# A nanobody on the helices of an AMP-binding enzyme domain

A lone tryptophan marks today's site, a patch of helices and adjoining loops rich in leucine and alanine. It belongs to our target, an AMP-binding enzyme C-terminal domain-containing protein from Actinomycetota, and our binder is a nanobody of 113 residues. Every structure and binding effect here is inferred by computation, not observed.

The target: MAIVDRKKELYIVNGFNVSPAEVEALLLLEGSLAQAAVVGVPDPVSGEAGVAYVVPRPGTRADPEALRAWARANMSGYKVPRRMIVVDALPTNVNGKIDKLALRERLAHEG

The starting nanobody: QVQLQESGGGLVQAGGSLRLSCAASGNDFSKDTYGWYRQAPGKEREFVAAISTKGRTGYADSVKGRFTISRDNAKNTVYLQMNSLKPEDTAVYYCASLKYNYWGQGTQVTVSS

Numbering runs sequentially along each chain, without an antibody scheme. At the outset, the binder's framework Tyr37 hydrogen-bonds to target Glu22, and its Phe47 rests against target Glu22 and Ala25. CDR2 covers target Leu29, while CDR3 reaches target Leu26 and Ala73. We compare each variant with the best design so far, the parent sequence, and mutations are always in the binder.

## The loops facing target Leu29 and Asn74

After we change threonine 33 to phenylalanine in CDR1, the binder is predicted to lose affinity relative to the parent sequence. The threonine hydrogen-bonds to target Asn74; the ring gives up that bond to lie against target Leu29, Trp70 and Asn74. Binder Leu98 also loses touch with target Leu26, so the new packing may not repay its cost. We keep threonine.

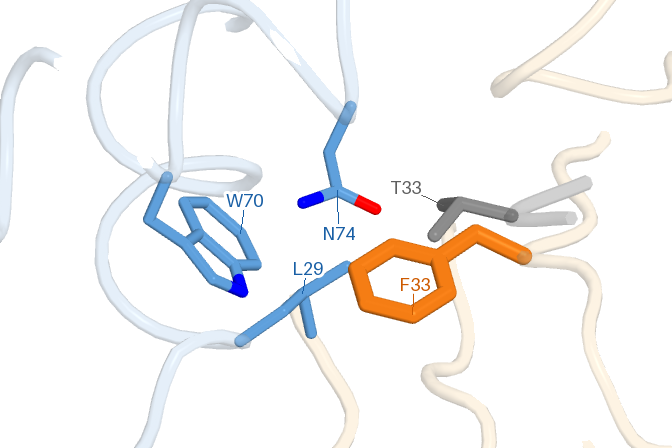
Threonine 33 to phenylalanine beside target Leu29, Trp70 and Asn74, with the old side chain gray, the new one orange and target residues blue. In every panel, a dashed line is a polar contact in that particular model; the text follows the consensus of the predictions, so the two can differ.

Now take isoleucine 51 to proline and glycine 58 to alanine in CDR2, with leucine 98 to phenylalanine and lysine 99 to arginine in CDR3. As far as predicted binding goes, this set is severely detrimental. In the parent sequence, the first pair grazes target Leu29 and the second meets target Leu26 and Ala73. The variant cannot be placed reliably. Proline may distort its strand, but we cannot single out a cause.

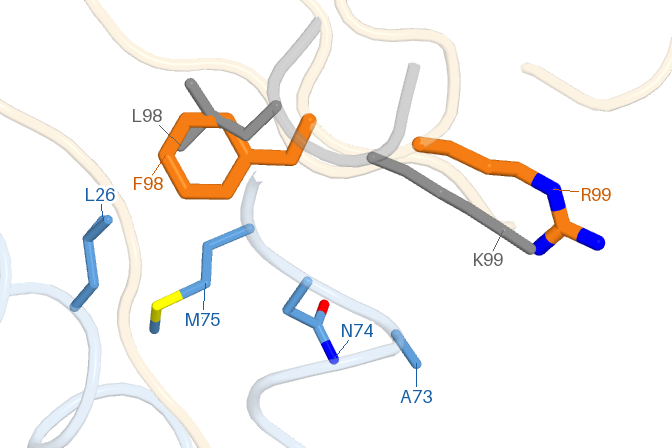
Leucine 98 to phenylalanine and lysine 99 to arginine, laid onto the earlier pose near target Leu26, Ala73, Asn74 and Met75.

Note what glycine 58 to alanine does alone: it improves predicted affinity. Where glycine only brushes target Leu29, alanine settles against both Ala25 and Leu29. Its methyl group plausibly fills a small hydrophobic gap. This variant becomes the parent sequence.

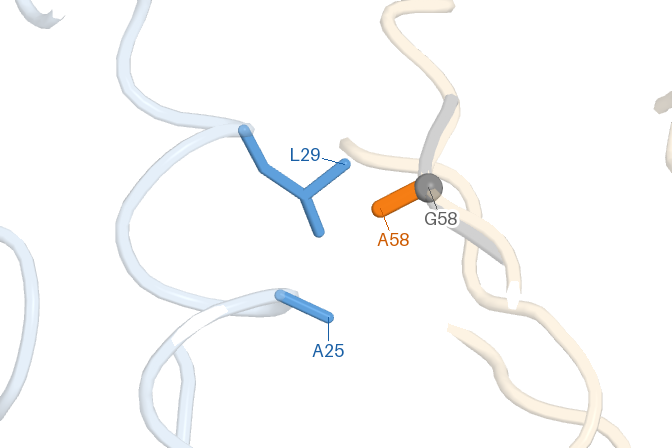
Glycine 58 to alanine, with target Ala25 and Leu29.

We evaluate threonine 53 to serine, arginine 56 to threonine and alanine 58 to glycine in CDR2, plus leucine 98 to alanine, and the computed call is strongly unfavorable. Position 53 makes no lasting contact either way, but the other mutations shed packing. Thr56 keeps target Leu29 and loses Glu30 and Gly31, Gly58 gives up target Ala25, and Ala98 leaves target Leu26. The pose shifts, and new CDR3 hydrogen bonds to target Arg72 and Ser76 apparently cannot compensate.

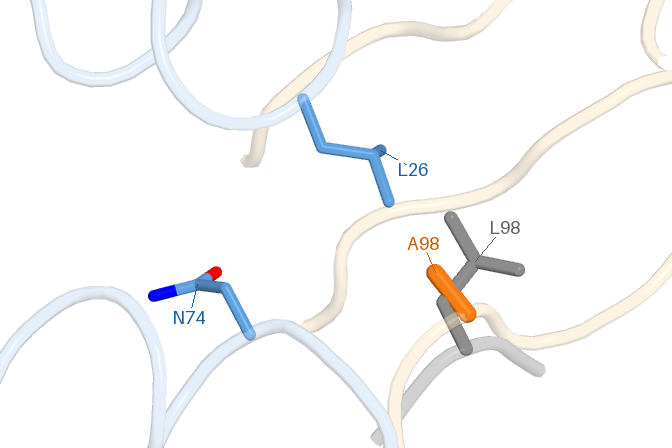
Leucine 98 to alanine, with target Leu26 and Asn74.

## CDR2 and the flank of CDR3

After arginine 56 to phenylalanine, we expect affinity on a par with the parent sequence. The arginine lies along target Leu29, Glu30 and Gly31 and hydrogen-bonds to the Glu30 backbone. The ring retains only Leu29 and Gly31, suggesting that this packing can do without the bond. Arginine stays.

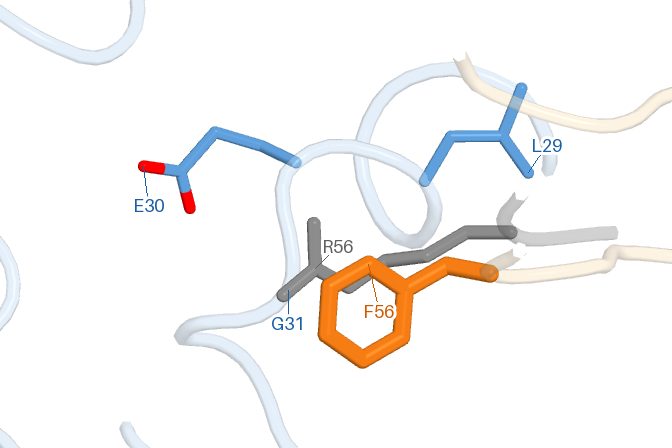
Arginine 56 to phenylalanine, with target Leu29, Glu30 and Gly31.

For modelled binding, combining serine 52 to lysine and threonine 57 to serine in CDR2 with leucine 98 to phenylalanine and asparagine 101 to threonine in CDR3 is highly detrimental. Originally, Ser52 and Leu98 sit against target Leu29 and Leu26 respectively, while Thr57 and Asn101 only skim the target. No trustworthy pose emerges. Crowding by lysine or phenylalanine is plausible, though neither is tested alone.

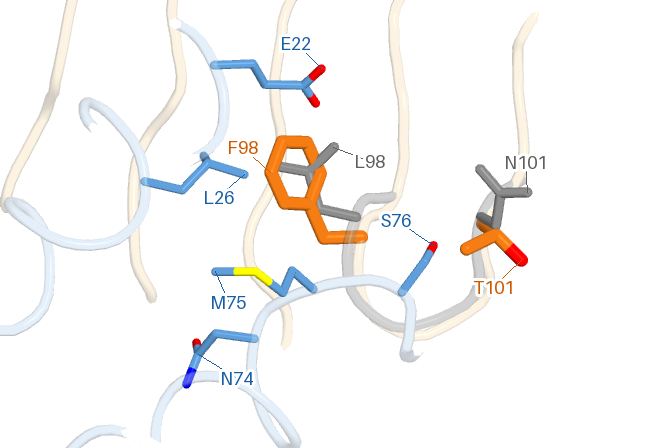
Leucine 98 to phenylalanine and asparagine 101 to threonine, laid onto the earlier pose near target Glu22, Leu26, Asn74, Met75 and Ser76.

Notice that arginine 56 to tyrosine leaves predicted affinity about where it is. Like phenylalanine, tyrosine covers target Leu29 and Gly31 and loses Glu30, and its hydroxyl finds no partner on the target. We again keep arginine.

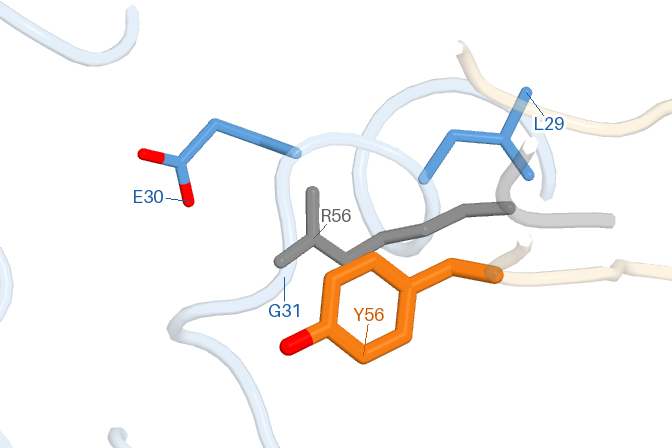
Arginine 56 to tyrosine, with target Leu29, Glu30 and Gly31.

When we assess asparagine 101 to threonine by itself, the computed verdict is neutral. Both small polar side chains just graze target Ser76, so little is at stake, and the parent sequence stands.

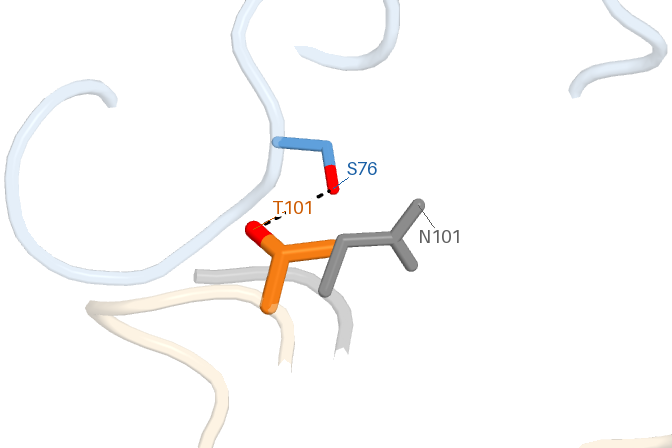
Asparagine 101 to threonine, with target Ser76.

After alanine 50 to phenylalanine, arginine 56 to tyrosine and threonine 57 to valine in CDR2, plus asparagine 101 to methionine, the binder shows a large predicted loss of affinity. Its position on the target becomes uncertain. Tyr56 is tolerated alone, and positions 57 and 101 make only glancing contacts in the parent sequence. Ala50 is just within reach of target Leu26 and Leu29, so a ring there may not fit, but that remains a guess.

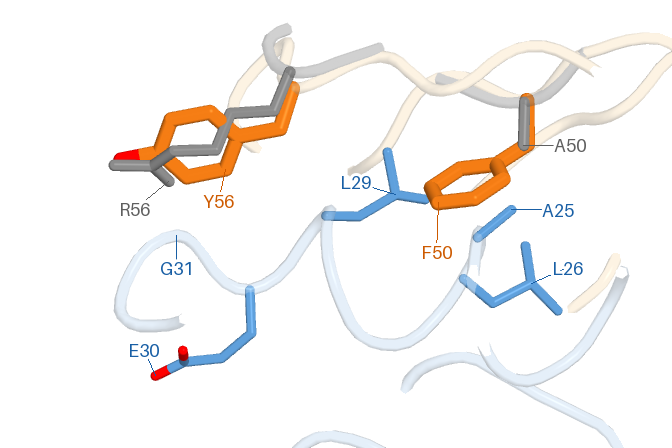
Arginine 56 to tyrosine and alanine 50 to phenylalanine, laid onto the earlier pose near target Ala25, Leu26, Leu29, Glu30 and Gly31.

## CDR1, CDR3 and the target stretch from Trp70 to Ser76

As far as binding goes, aspartate 32 to leucine in CDR1 is predicted to be beneficial. Neither residue holds a contact with the target, yet CDR3 gains some. The backbone of binder Leu98 hydrogen-bonds to target Ser76, while binder Lys99 bonds to the target's Arg72 backbone and leans on Asn74. The effect seems indirect, perhaps through how the loops settle. We carry Leu32 forward.

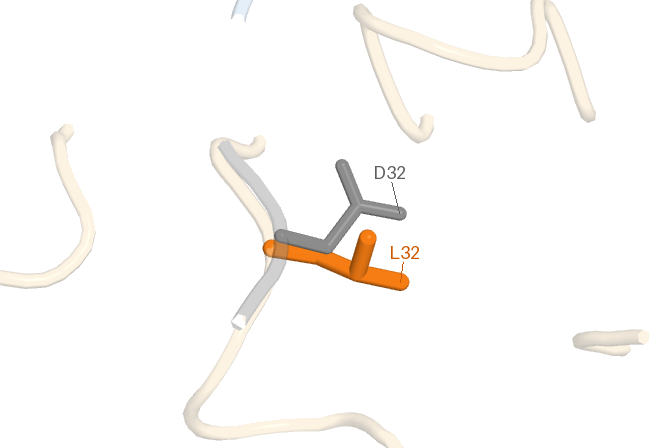
Aspartate 32 to leucine, with no target residue close enough to draw.

Note next that leucine 98 to isoleucine leaves expected affinity essentially unchanged. Isoleucine preserves the contact with target Leu26 and the backbone bonds to Ser76, and adds target Met75. Binder Lys99 gains a bond to Ser76, but binder Phe47 loses its contact with Leu26. It looks like an even trade, and leucine stays.

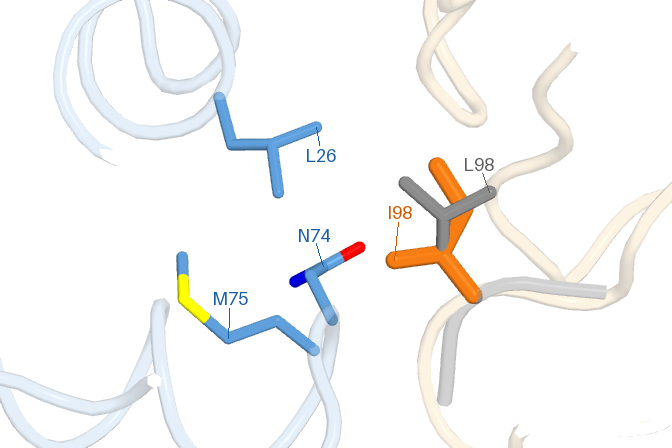
Leucine 98 to isoleucine, with target Leu26, Asn74 and Met75.

We evaluate threonine 33 to phenylalanine in this newer parent sequence, and the predicted effect is neutral. The ring again exchanges the Asn74 hydrogen bond for packing against target Leu29, Trp70 and Asn74. This time binder Leu98 holds on to target Leu26, which may explain the milder result. Binder Ser52 loses target Leu29, and Lys99 gains a bond to target Ser76. Threonine remains.

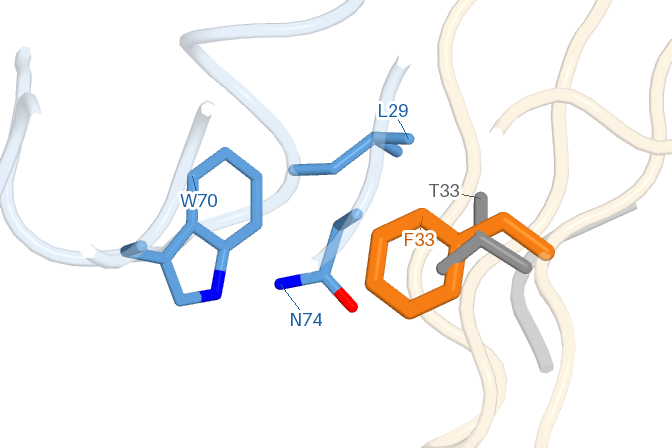
Threonine 33 to phenylalanine in the Leu32 background, with target Leu29, Trp70 and Asn74.

After serine 52 to leucine, modelled affinity falls below that of the parent sequence. Serine touches target Leu29, and leucine reaches Trp70 as well. Some contacts appear elsewhere, but binder Thr33 loses its bond to target Asn74, Lys99 comes away from that same residue, and Arg56 leaves target Gly31. The extra bulk probably displaces its neighbors, so we keep serine.

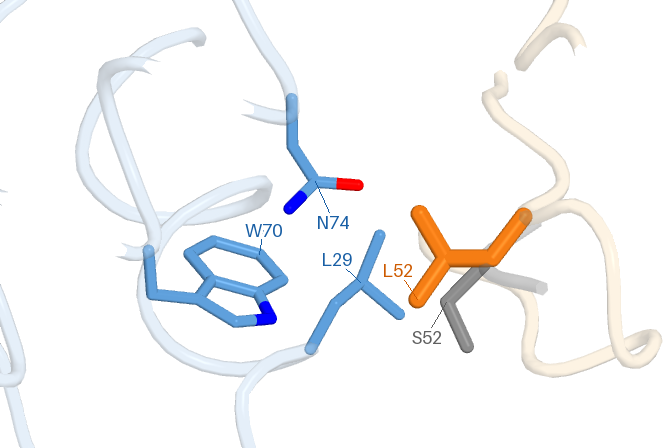
Serine 52 to leucine, with target Leu29, Trp70 and Asn74.

Consider arginine 56 to tyrosine and tyrosine 59 to phenylalanine in CDR2, with leucine 98 to histidine and lysine 99 to tyrosine: for predicted binding, they are sharply detrimental. Position 56 still covers target Leu29 and Gly31, and position 59 has no regular partner either way. His98, however, loses target Leu26 and Ser76 and merely skims Asn74. Tyr99 keeps target Ala73 but loses Asn74 and the Arg72 bond. CDR3 is the likely source of the loss.

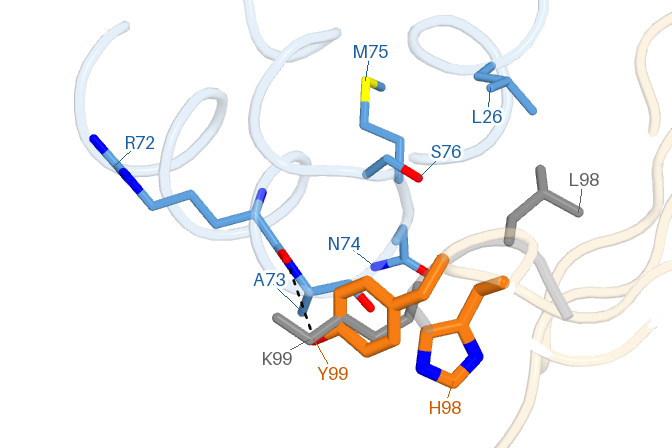
Lysine 99 to tyrosine and leucine 98 to histidine, with target Leu26 and Arg72 through Ser76.

Note that threonine 33 to isoleucine, lysine 54 to aspartate, leucine 98 to isoleucine and asparagine 101 to aspartate together leave predicted affinity much as it is. Ile33 trades the hydrogen bond for contact with target Leu29, Trp70 and Asn74, Ile98 adds target Met75, and position 54 in CDR2 stays out of contact. Asp101 hydrogen-bonds to target Ser76 and Tyr78 and forms a salt bridge with Lys79. Lost contacts, including binder Lys99's bond to target Arg72, may offset these gains. The parent sequence is retained.

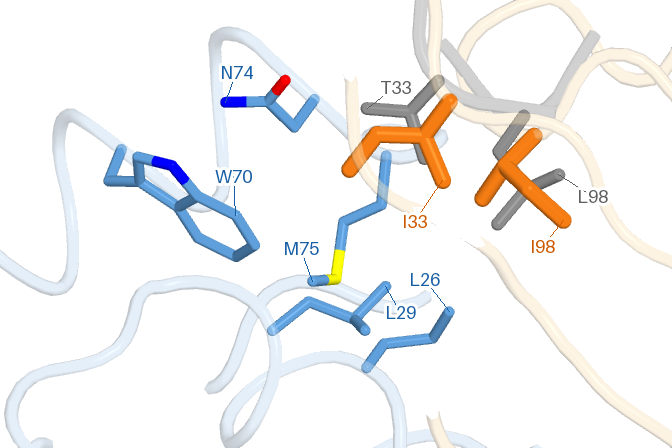
Leucine 98 to isoleucine and threonine 33 to isoleucine, with target Leu26, Leu29, Trp70, Asn74 and Met75.

We evaluate threonine 33 to phenylalanine, threonine 53 to serine, leucine 98 to isoleucine and tyrosine 100 to proline, and the computed call is favorable. Phe33 replaces the hydrogen bond with packing on target Leu29, Trp70 and Asn74. Ile98 holds target Leu26 but drops the Ser76 bonds. Binder Lys99 exchanges target Ala73 for Met75, and Ala58 loses target Leu29. Positions 53 and 100 have no stable target contact before or after. Proline may stiffen CDR3, but the contacts do not explain the gain, and no single mutation earns the credit. We keep the whole set.

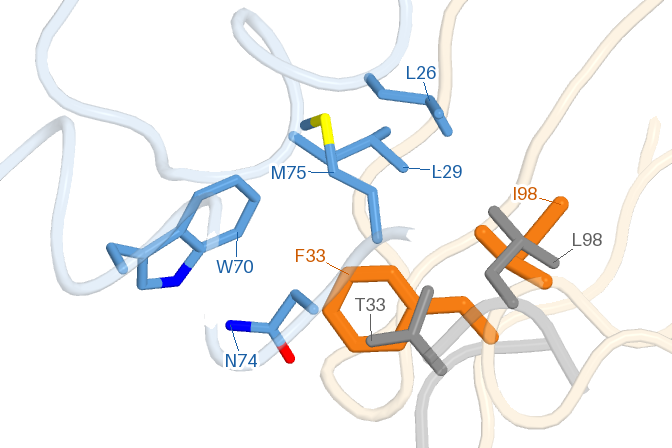
Leucine 98 to isoleucine and threonine 33 to phenylalanine, with target Leu26, Leu29, Trp70, Asn74 and Met75.

## The whole interface

That variant is our best overall, with a confidently modelled interface and far better predicted binding than the start. It carries Leu32, Phe33, Ser53, Ala58, Ile98 and Pro100.

Its sequence: QVQLQESGGGLVQAGGSLRLSCAASGNDFSKLFYGWYRQAPGKEREFVAAISSKGRTAYADSVKGRFTISRDNAKNTVYLQMNSLKPEDTAVYYCASIKPNYWGQGTQVTVSS

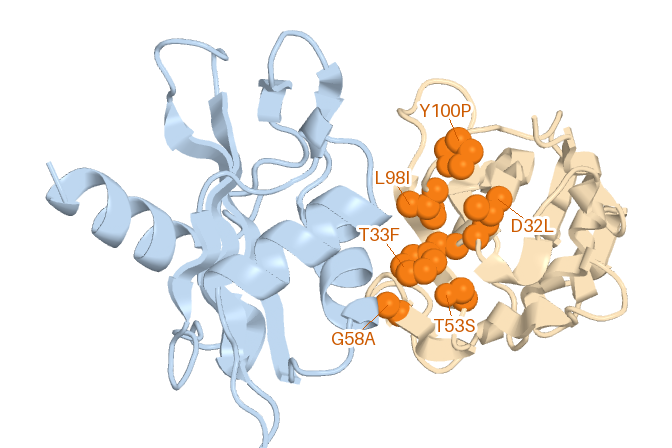
The final complex, with the target pale blue, the binder pale orange and side chains that differ from the start as orange spheres.

So what does this target want? The predictions favor nonpolar cover for its Ala25, Leu26 and Leu29, sized to fit: alanine at binder position 58, leucine or isoleucine at 98, and a small serine at 52. The binder's Tyr37 and Phe47, never varied, hold target Glu22, and its Lys99 bonds to the target's Arg72 backbone. Position 56 accepts arginine or an aromatic ring. Away from direct contact, leucine is preferred to aspartate at 32. Phenylalanine at 33 reaches target Trp70, but belongs to a gain only in combination with Ser53, Ile98 and Pro100.

The predictions argue against leucine at 52 and glycine at 58. More tentatively, since the evidence comes from combined mutations, they discourage proline at 51, lysine at 52, and rings at 50, 98 or 99. Above all, they favor keeping binder position 98 against target Leu26: every modelled pose that gives up this contact fares worse.